Scientist: The target is a SWIM-type domain-containing protein from Formicidae, with this sequence: MSLETSGMNLNSLLVSTDPDQQVANDVSQSLTMYDLKYANFVDHALQKAADDFEREKKFSDQNLLKLYKLFNGTFERALDLYEQRRVTQISTVNTIITEPCKNADEASWLMQVKGHSGALYTLFPEINYCTCSAFRQQVLTDRSAFTCKHVLAVWLASVDKEKLLHQQLMQKQFDSLLLHQASDERDTF

The starting minibinder is: MSEKEEILKIFEKILKRFGGEADVDLEVLKERLEKYDEEQLKLIVKLAEKLEDIVEKLEKRKFPSSIIAGLMEVVYDGVDDPEDVEELQRRM

The two are predicted to dock like this:
């Protein structure tokens, strides 16, 4: 069930280029491979912190310090969102989850993060992607960060579910939100 | 030149250049490596070489030194525990 569990795979978006672009990007192949490799080290640290949390029911100082180093100020900001309970899991009242979601368009639940300005960021579960400007600029364009505070806050709340809020929608409302997220996010950059 | 010395040289090189906040002690690393046989040490050399390659690429992208220190510590801490080394290698 949730044993699949780290909540996100940082590699999923970094590898999702189409095949025709792969032929054109032979020179950039090393960057994709190195991105995968450092994300794998980061994924290991995240999984270890999650496993330790499951046993100890708290984040250890050691794991927090390591995550602060790996994510720098982004982690501090993610902790703020998580501690203030700004992360909500959105589901439908009749959802039956029988298989892990294989792509964003078929998600059985969504995550939503409320920013301090009141802006709402909707995220697909277990996908390293956010529509926020930090993700677009630092992760996608500059490739100078692994992720944004919203993705990390979702991960934190997926590990420490006491901090995770829940909201249920009728199926029709949920489907509308899912389609809107998949369609309109491309236009906001 | 031994696999242990090669691993230590890689970490020393990264520490001198990027490891300002890294909590890595080369004498402790040397002691941690004593629990592995030659075949395991060859695999750890490959892990350290991948770390070095990644560190050089991240420096070119202007990643903060704290992130480089964190990556060093993932590998350094992992070498203390054979199960962590195996997991890191599976993830590569």
């Amino acid at each position: 069930m949730s044993l699949e569990t780290s909540g996100m795979n940082l590699n999923s978006l970094l590898v999702s280029t189409d095949p025709d672009q792969q032929v054109a990007n032979d020179v950039s192949q090393s960057l994709t491979m190195y991105d995968l490799k450092y994300a794998n080290f980061v994924d290991h640290a995240l999984q270890k912190a999650a496993d330790d949390f499951e046993r100890e029911k708290k984040f250890s100082d050691q794991n927090l310090l390591k995550l602060y180093k790996l994510f720098n100020g982004t982690f501090e900001r993610a902790l703020d969102l998580y501690e203030q309970r700004r992360v909500t899991q959105i589901s439908t009242v009749n959802t039956i989850i029988t298989e892990p979601c294989k792509n964003a368009d078929e998600a059985s639940w969504l995550m939503q993060v409320k920013g301090h300005s009141g802006a709402l960021y909707t995220l697909f579960p277990e996908i390293n992607y956010c529509t926020c400007s930090a993700f677009r600029q630092q992760v996608l364009t500059d490739r100078s960060a692994f992720t944004c505070k919203h993705v990390l806050a979702v991960w934190l709340a997926s590990v420490d579910k006491e901090k995770l809020l829940h909201q249920q929608l009728m199926q029709k409302q949920f489907d509308s939100l899912l389609l809107h997220q998949a369609s309109d996010e491309r236009d906001t950059f | 030149m031994s696999e242990k010395e090669e691993i230590l040289k890689i970490f020393e090189k990264i520490l001198k250049r990027f490891g300002g906040e890294a909590d890595v002690d080369l004498e402790v690393l040397k002691e941690r490596l004593e629990k592995y046989d030659e075949e395991q040490l060859k695999l750890i050399v490959k892990l350290a070489e991948k770390l070095e390659d990644i560190v050089e690429k991240l420096e070119k992208r202007k990643f903060p030194s704290s992130i480089i220190a964190g990556l060093m510590e993932v590998v350094y801490d992992g070498v203390d525990d054979p199960e962590d080394v195996e997991e890191l290698q599976r993830r590569m």

Colleague: All structures and changes in binding here are predictions, not measurements.

Scientist: What do Leu47Gln, Ile67Leu and Leu88Phe do to the starting binder, our reference?

Colleague: They are predicted to destabilize the complex severely. In the reference, Leu47 grazes target Phe41, Ile67 rests on target Phe146, and Leu88 meets target Phe41 and His44. Changing polarity and shape beside these rings may spoil the fit, but there is no reliable pose, and no swap can be singled out.

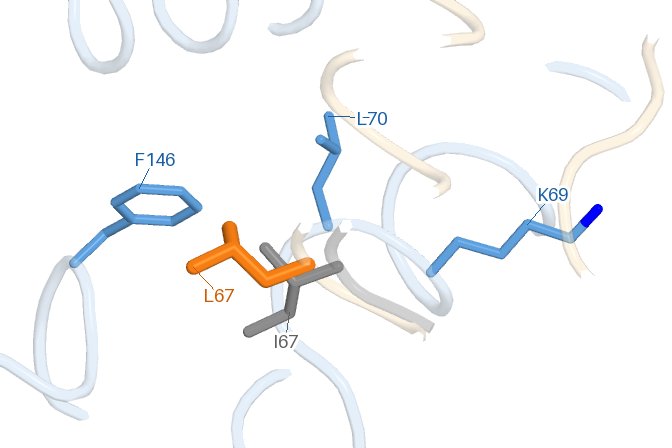
Ile67Leu is overlaid on the reference pose near target Lys69, Leu70 and Phe146, with the old side chain gray, the new one orange and target residues blue. Only one of the repeated predictions is pictured each time, with dashes for its possible hydrogen bonds; a bond that most other predictions lack is treated as absent in the text.

Scientist: What about Asp84Trp with Arg91Asn, in helix 5?

Colleague: A large destabilization is predicted. Asp84 forms a salt bridge with target Lys48, while Arg91 lies along target Asn40, Asp43 and His44. The new arrangement is uncertain, but tryptophan lacks the charge and asparagine may lack the reach.

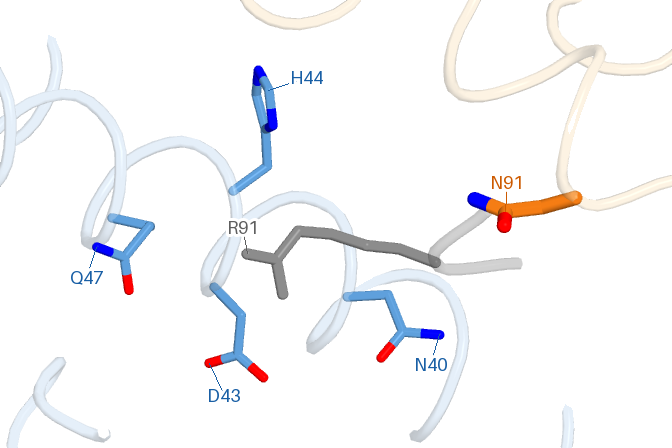
Arg91Asn is overlaid on the reference pose near target Asn40, Asp43 and His44.

Scientist: And Ile54Gly, in helix 3?

Colleague: It is predicted to destabilize the complex greatly. Ile54 sits against target Lys37, Tyr38 and Phe41, and with glycine the design has no dependable placement. In this background, the lost packing or added flexibility may be costly.

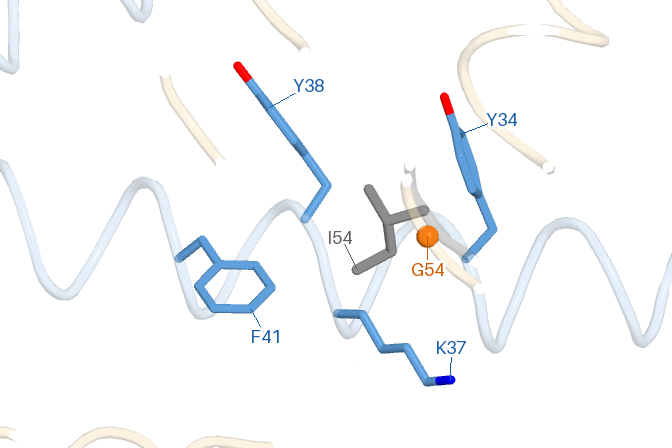
Ile54Gly is shown with target Tyr34, Lys37, Tyr38 and Phe41.

Scientist: How does Lys50Asn fare, one turn away?

Colleague: It is predicted to stabilize the complex, and this design becomes the reference. Both side chains only brush target Lys37, so removing a positive charge may ease repulsion. Elsewhere, binder Ser66 gains a hydrogen bond to the backbone of target Lys69, and binder Ile67 and Leu71 settle on target Tyr38, with Ile67 leaving target Phe146.

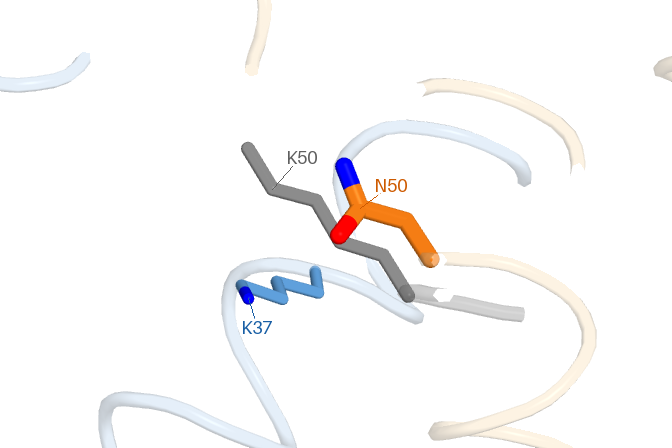
Lys50Asn is shown beside target Lys37.

Scientist: What happens with Ala22Glu, Asp53Tyr and Met92Ile?

Colleague: The prediction is a strongly destabilized complex. The original residues only skim target Lys69, Tyr34 and Asn40, respectively. With no trustworthy new pose, those light contacts don't explain the loss.

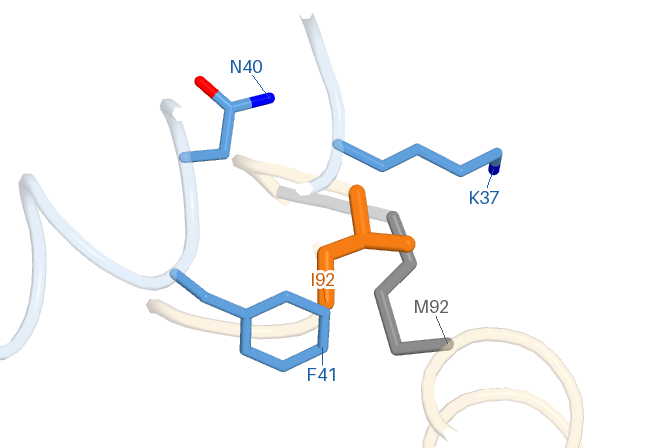
Met92Ile is shown with target Lys37, Asn40 and Phe41.

Scientist: And Leu88Thr alone?

Colleague: That is predicted to destabilize the complex sharply. Leu88 covers target Phe41 and His44 from helix 5. Threonine is shorter, more polar and less suited to a helix, so it probably cannot do the same, though its placement is unresolved.

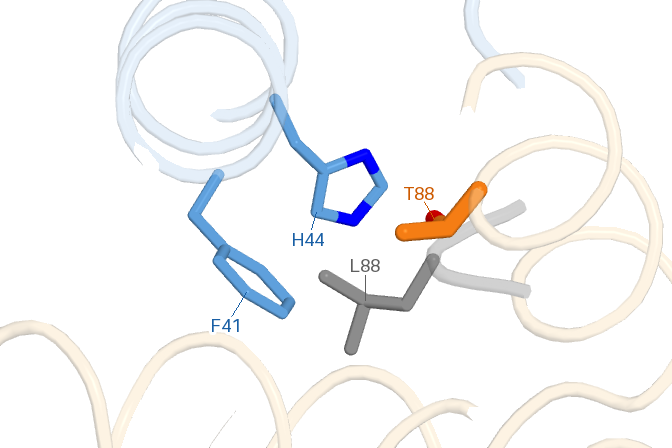
Leu88Thr is shown with target Phe41 and His44.

Scientist: What of Gly70Leu, Glu73Tyr and Asp77Glu, along helix 4?

Colleague: Together they bring a large predicted destabilization. Gly70 lies close to target Lys66, Lys69 and Leu70, while Glu73 and Asp77 form salt bridges with target Lys69 and Lys66, respectively. Crowding or disturbed charge pairing could be responsible, but no clear pose emerges.

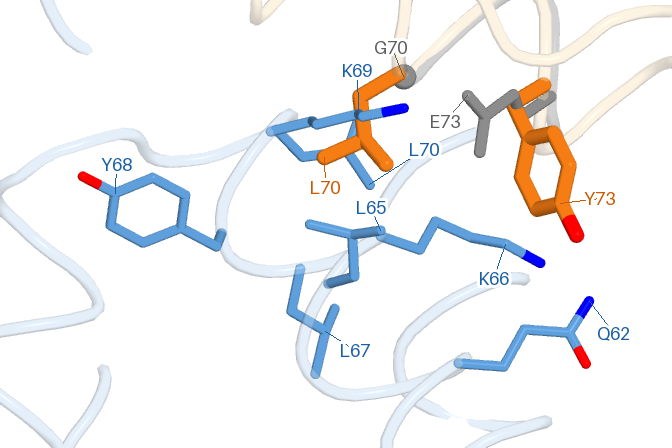
Gly70Leu and Glu73Tyr are overlaid on the reference pose near target Lys66, Lys69 and Leu70.

Scientist: What does the loop swap Ala22Gln do?

Colleague: It is predicted to destabilize the complex greatly. Alanine grazes target Lys69, whereas glutamine finds no lasting partner. Binder Glu21 and Ser66 both lose hydrogen bonds with that lysine, which may outweigh the packing gained by binder Phe63 and Val74.

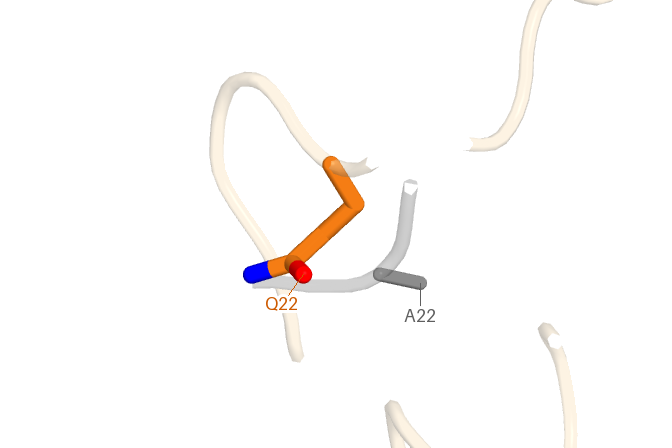
Ala22Gln is shown with the old binder overlaid on the new pose and no target residue close enough to draw.

Scientist: And Ala22Val?

Colleague: It too is predicted to destabilize the complex, plainly but less severely. Valine holds no steady contact either, and binder Glu21 again loses its backbone hydrogen bond to target Lys69. A larger side chain may shift this loop.

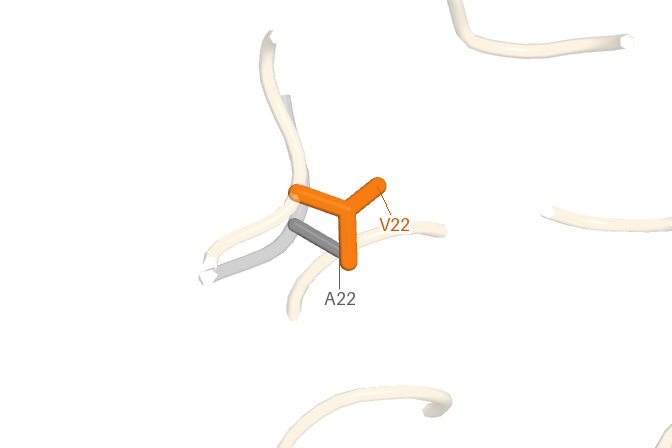
Ala22Val is shown with the old binder overlaid on the new pose and no target residue within drawing range.

Scientist: How about Asp53Glu with Glu87Lys?

Colleague: The pair is predicted to stabilize the complex, and both swaps enter the reference. Asp53 hardly reaches target Tyr34, but the longer glutamate forms a salt bridge with target Lys37. Position 87 goes from packing against target His44 to brushing it and target Asp51. The bridge is a plausible contributor, though neither swap is isolated.

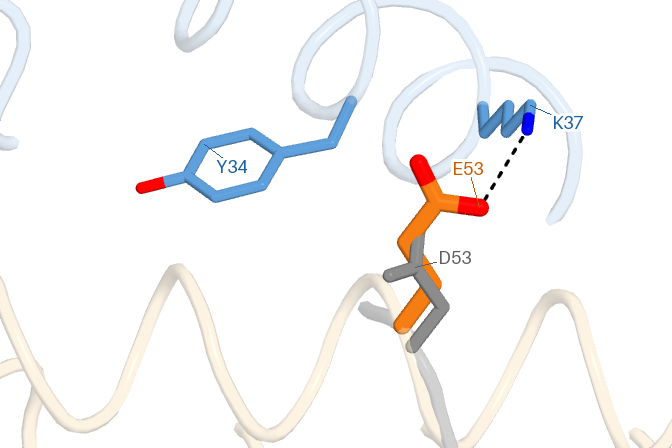
Asp53Glu is shown with target Tyr34 and Lys37.

Scientist: What comes of Gly70Ile?

Colleague: Severe destabilization is predicted. Glycine lets helix 4 lie near target Lys66, Lys69 and Leu70. With isoleucine the binder cannot be placed reliably, which suggests too little room for a branched side chain.

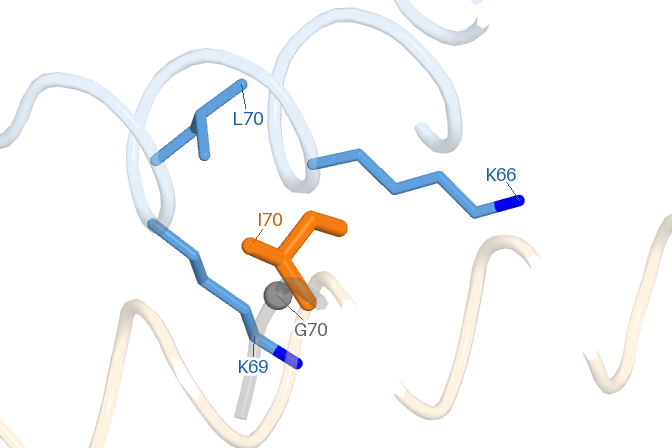
Gly70Ile is shown with target Lys66, Lys69 and Leu70.

Scientist: And Glu53Gln, Ile54Met and Lys57Glu together?

Colleague: Predicted stability is essentially unchanged, so the reference stays. Gln53 replaces the salt bridge to target Lys37 with a hydrogen bond and leans on target Tyr34. Met54 keeps isoleucine's partners and adds that tyrosine, which position 57 touches before and after. Gains and losses may cancel.

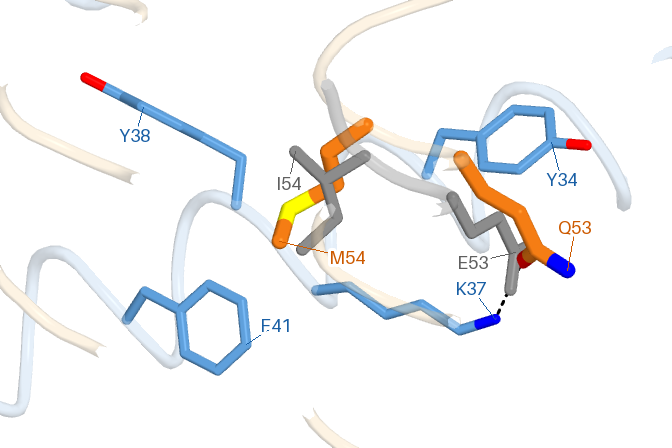
Ile54Met and Glu53Gln are shown with target Tyr34, Lys37, Tyr38 and Phe41.

Scientist: What does Lys57Glu do by itself?

Colleague: It is predicted to stabilize the complex and is carried forward. This helix 3 position still rests on target Tyr34, so the benefit may be indirect. Binder Arg61 trades a hydrogen bond to the backbone of target Asp142 for a salt bridge with target Asp35, and binder Phe63 gains packing on target Tyr38 and Ala145. The other two swaps in the previous design apparently offset this benefit.

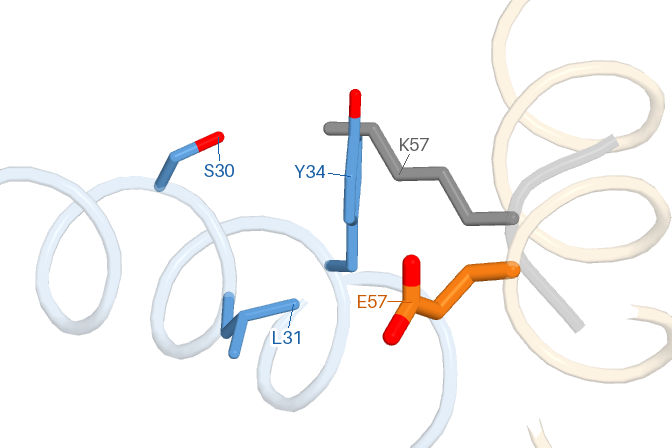
Lys57Glu is shown with target Ser30, Leu31 and Tyr34.

Scientist: How do Glu21Tyr, Gly70Trp and Val74Met fare?

Colleague: They are predicted to destabilize the complex heavily. In the reference, Glu21 has a backbone hydrogen bond to target Lys69, Gly70 skims target Lys69 and Leu70, and Val74 meets target Phe41 and Leu70. No convincing pose remains. Crowding at position 70 would fit the earlier designs, though the other swaps may contribute.

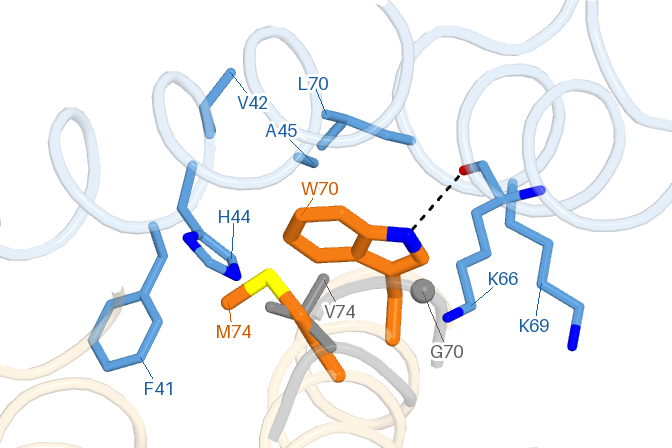
Gly70Trp and Val74Met are shown with target Phe41, Lys66, Lys69 and Leu70.

Scientist: What about Ser66Glu with Glu73Arg?

Colleague: The complex is predicted to be greatly destabilized. Ser66 hydrogen-bonds to target Asn72, and Glu73 pairs with target Lys69. Glutamate may be too long for the first site and arginine may repel the lysine, but the new geometry is uncertain.

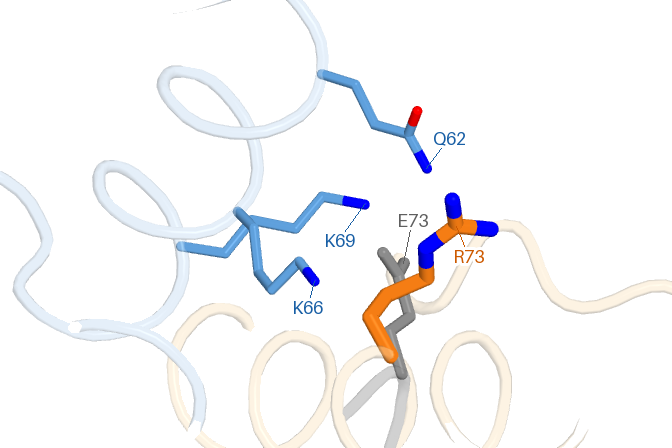
Glu73Arg is shown with target Gln62, Lys66 and Lys69.

Scientist: And Ile54Gly, Ile67Ala and Glu73Ala?

Colleague: This combination is predicted to stabilize the complex and becomes the reference. Gly54 gives up isoleucine's packing and only grazes target Tyr38. Ala67 keeps a backbone hydrogen bond with target Lys69, but rests on target Phe146 instead of Leu70 and Asn72. Ala73 meets target Lys66, and binder Asp23 takes over the salt bridge to target Lys69. Since Ile54Gly alone is very unfavorable in the starting design, its effect seems to depend on context. Perhaps several smaller side chains let the helices settle differently.

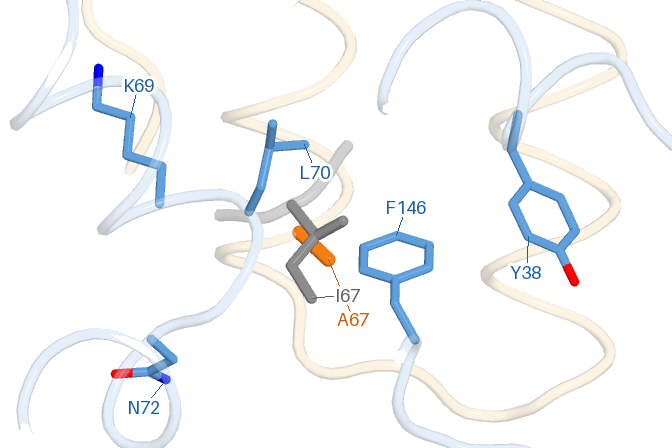
Ile67Ala is shown with target Tyr38, Lys69, Leu70, Asn72 and Phe146.

Scientist: Which design is best overall?

Colleague: That one, carrying Lys50Asn, Asp53Glu, Ile54Gly, Lys57Glu, Ile67Ala, Glu73Ala and Glu87Lys. Together they are predicted to stabilize the complex greatly relative to the start, with a confidently modelled interface. Its sequence is: MSEKEEILKIFEKILKRFGGEADVDLEVLKERLEKYDEEQLKLIVKLAENLEEGVEELEKRKFPSSAIAGLMAVVYDGVDDPEDVEKLQRRM

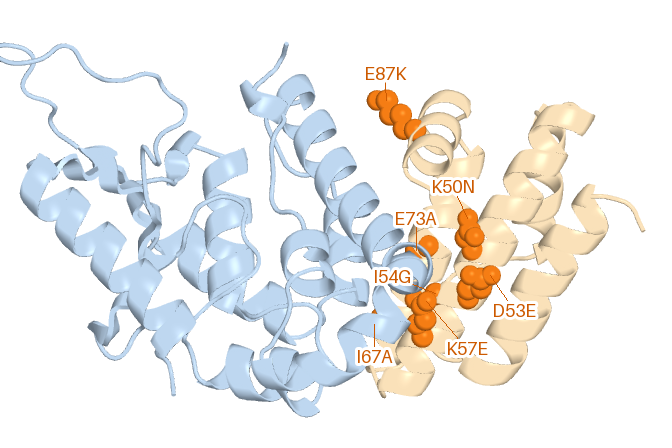
The final complex has the target in pale blue and the binder in pale orange, with side chains that differ from the start as orange spheres.

Scientist: So what does this target want from a binder?

Colleague: The predictions favor hydrophobic cover for its aromatic rings. Binder Leu47, Leu51, Leu71, Val74, Val75, Leu88 and Met92 surround target Phe41, while binder Leu58, Phe63 and Ala67 meet target Phe146. Leu58 and Leu71 also cover target Tyr38.

Around that core, they favor acidic partners for the target's lysines: binder Glu53 for Lys37, Asp77 for Lys66 and Asp23 for Lys69. Binder Ser66 and Arg61 add hydrogen bonds to target Asn72 and Tyr38, respectively, and asparagine at binder position 50 and glutamate at 57 are each preferred to lysine.

They disfavor bulk at binder Gly70 and Ala22, and threonine in place of Leu88. Small residues at binder positions 54, 67 and 73 are favored as a set, with no evidence that any one helps alone.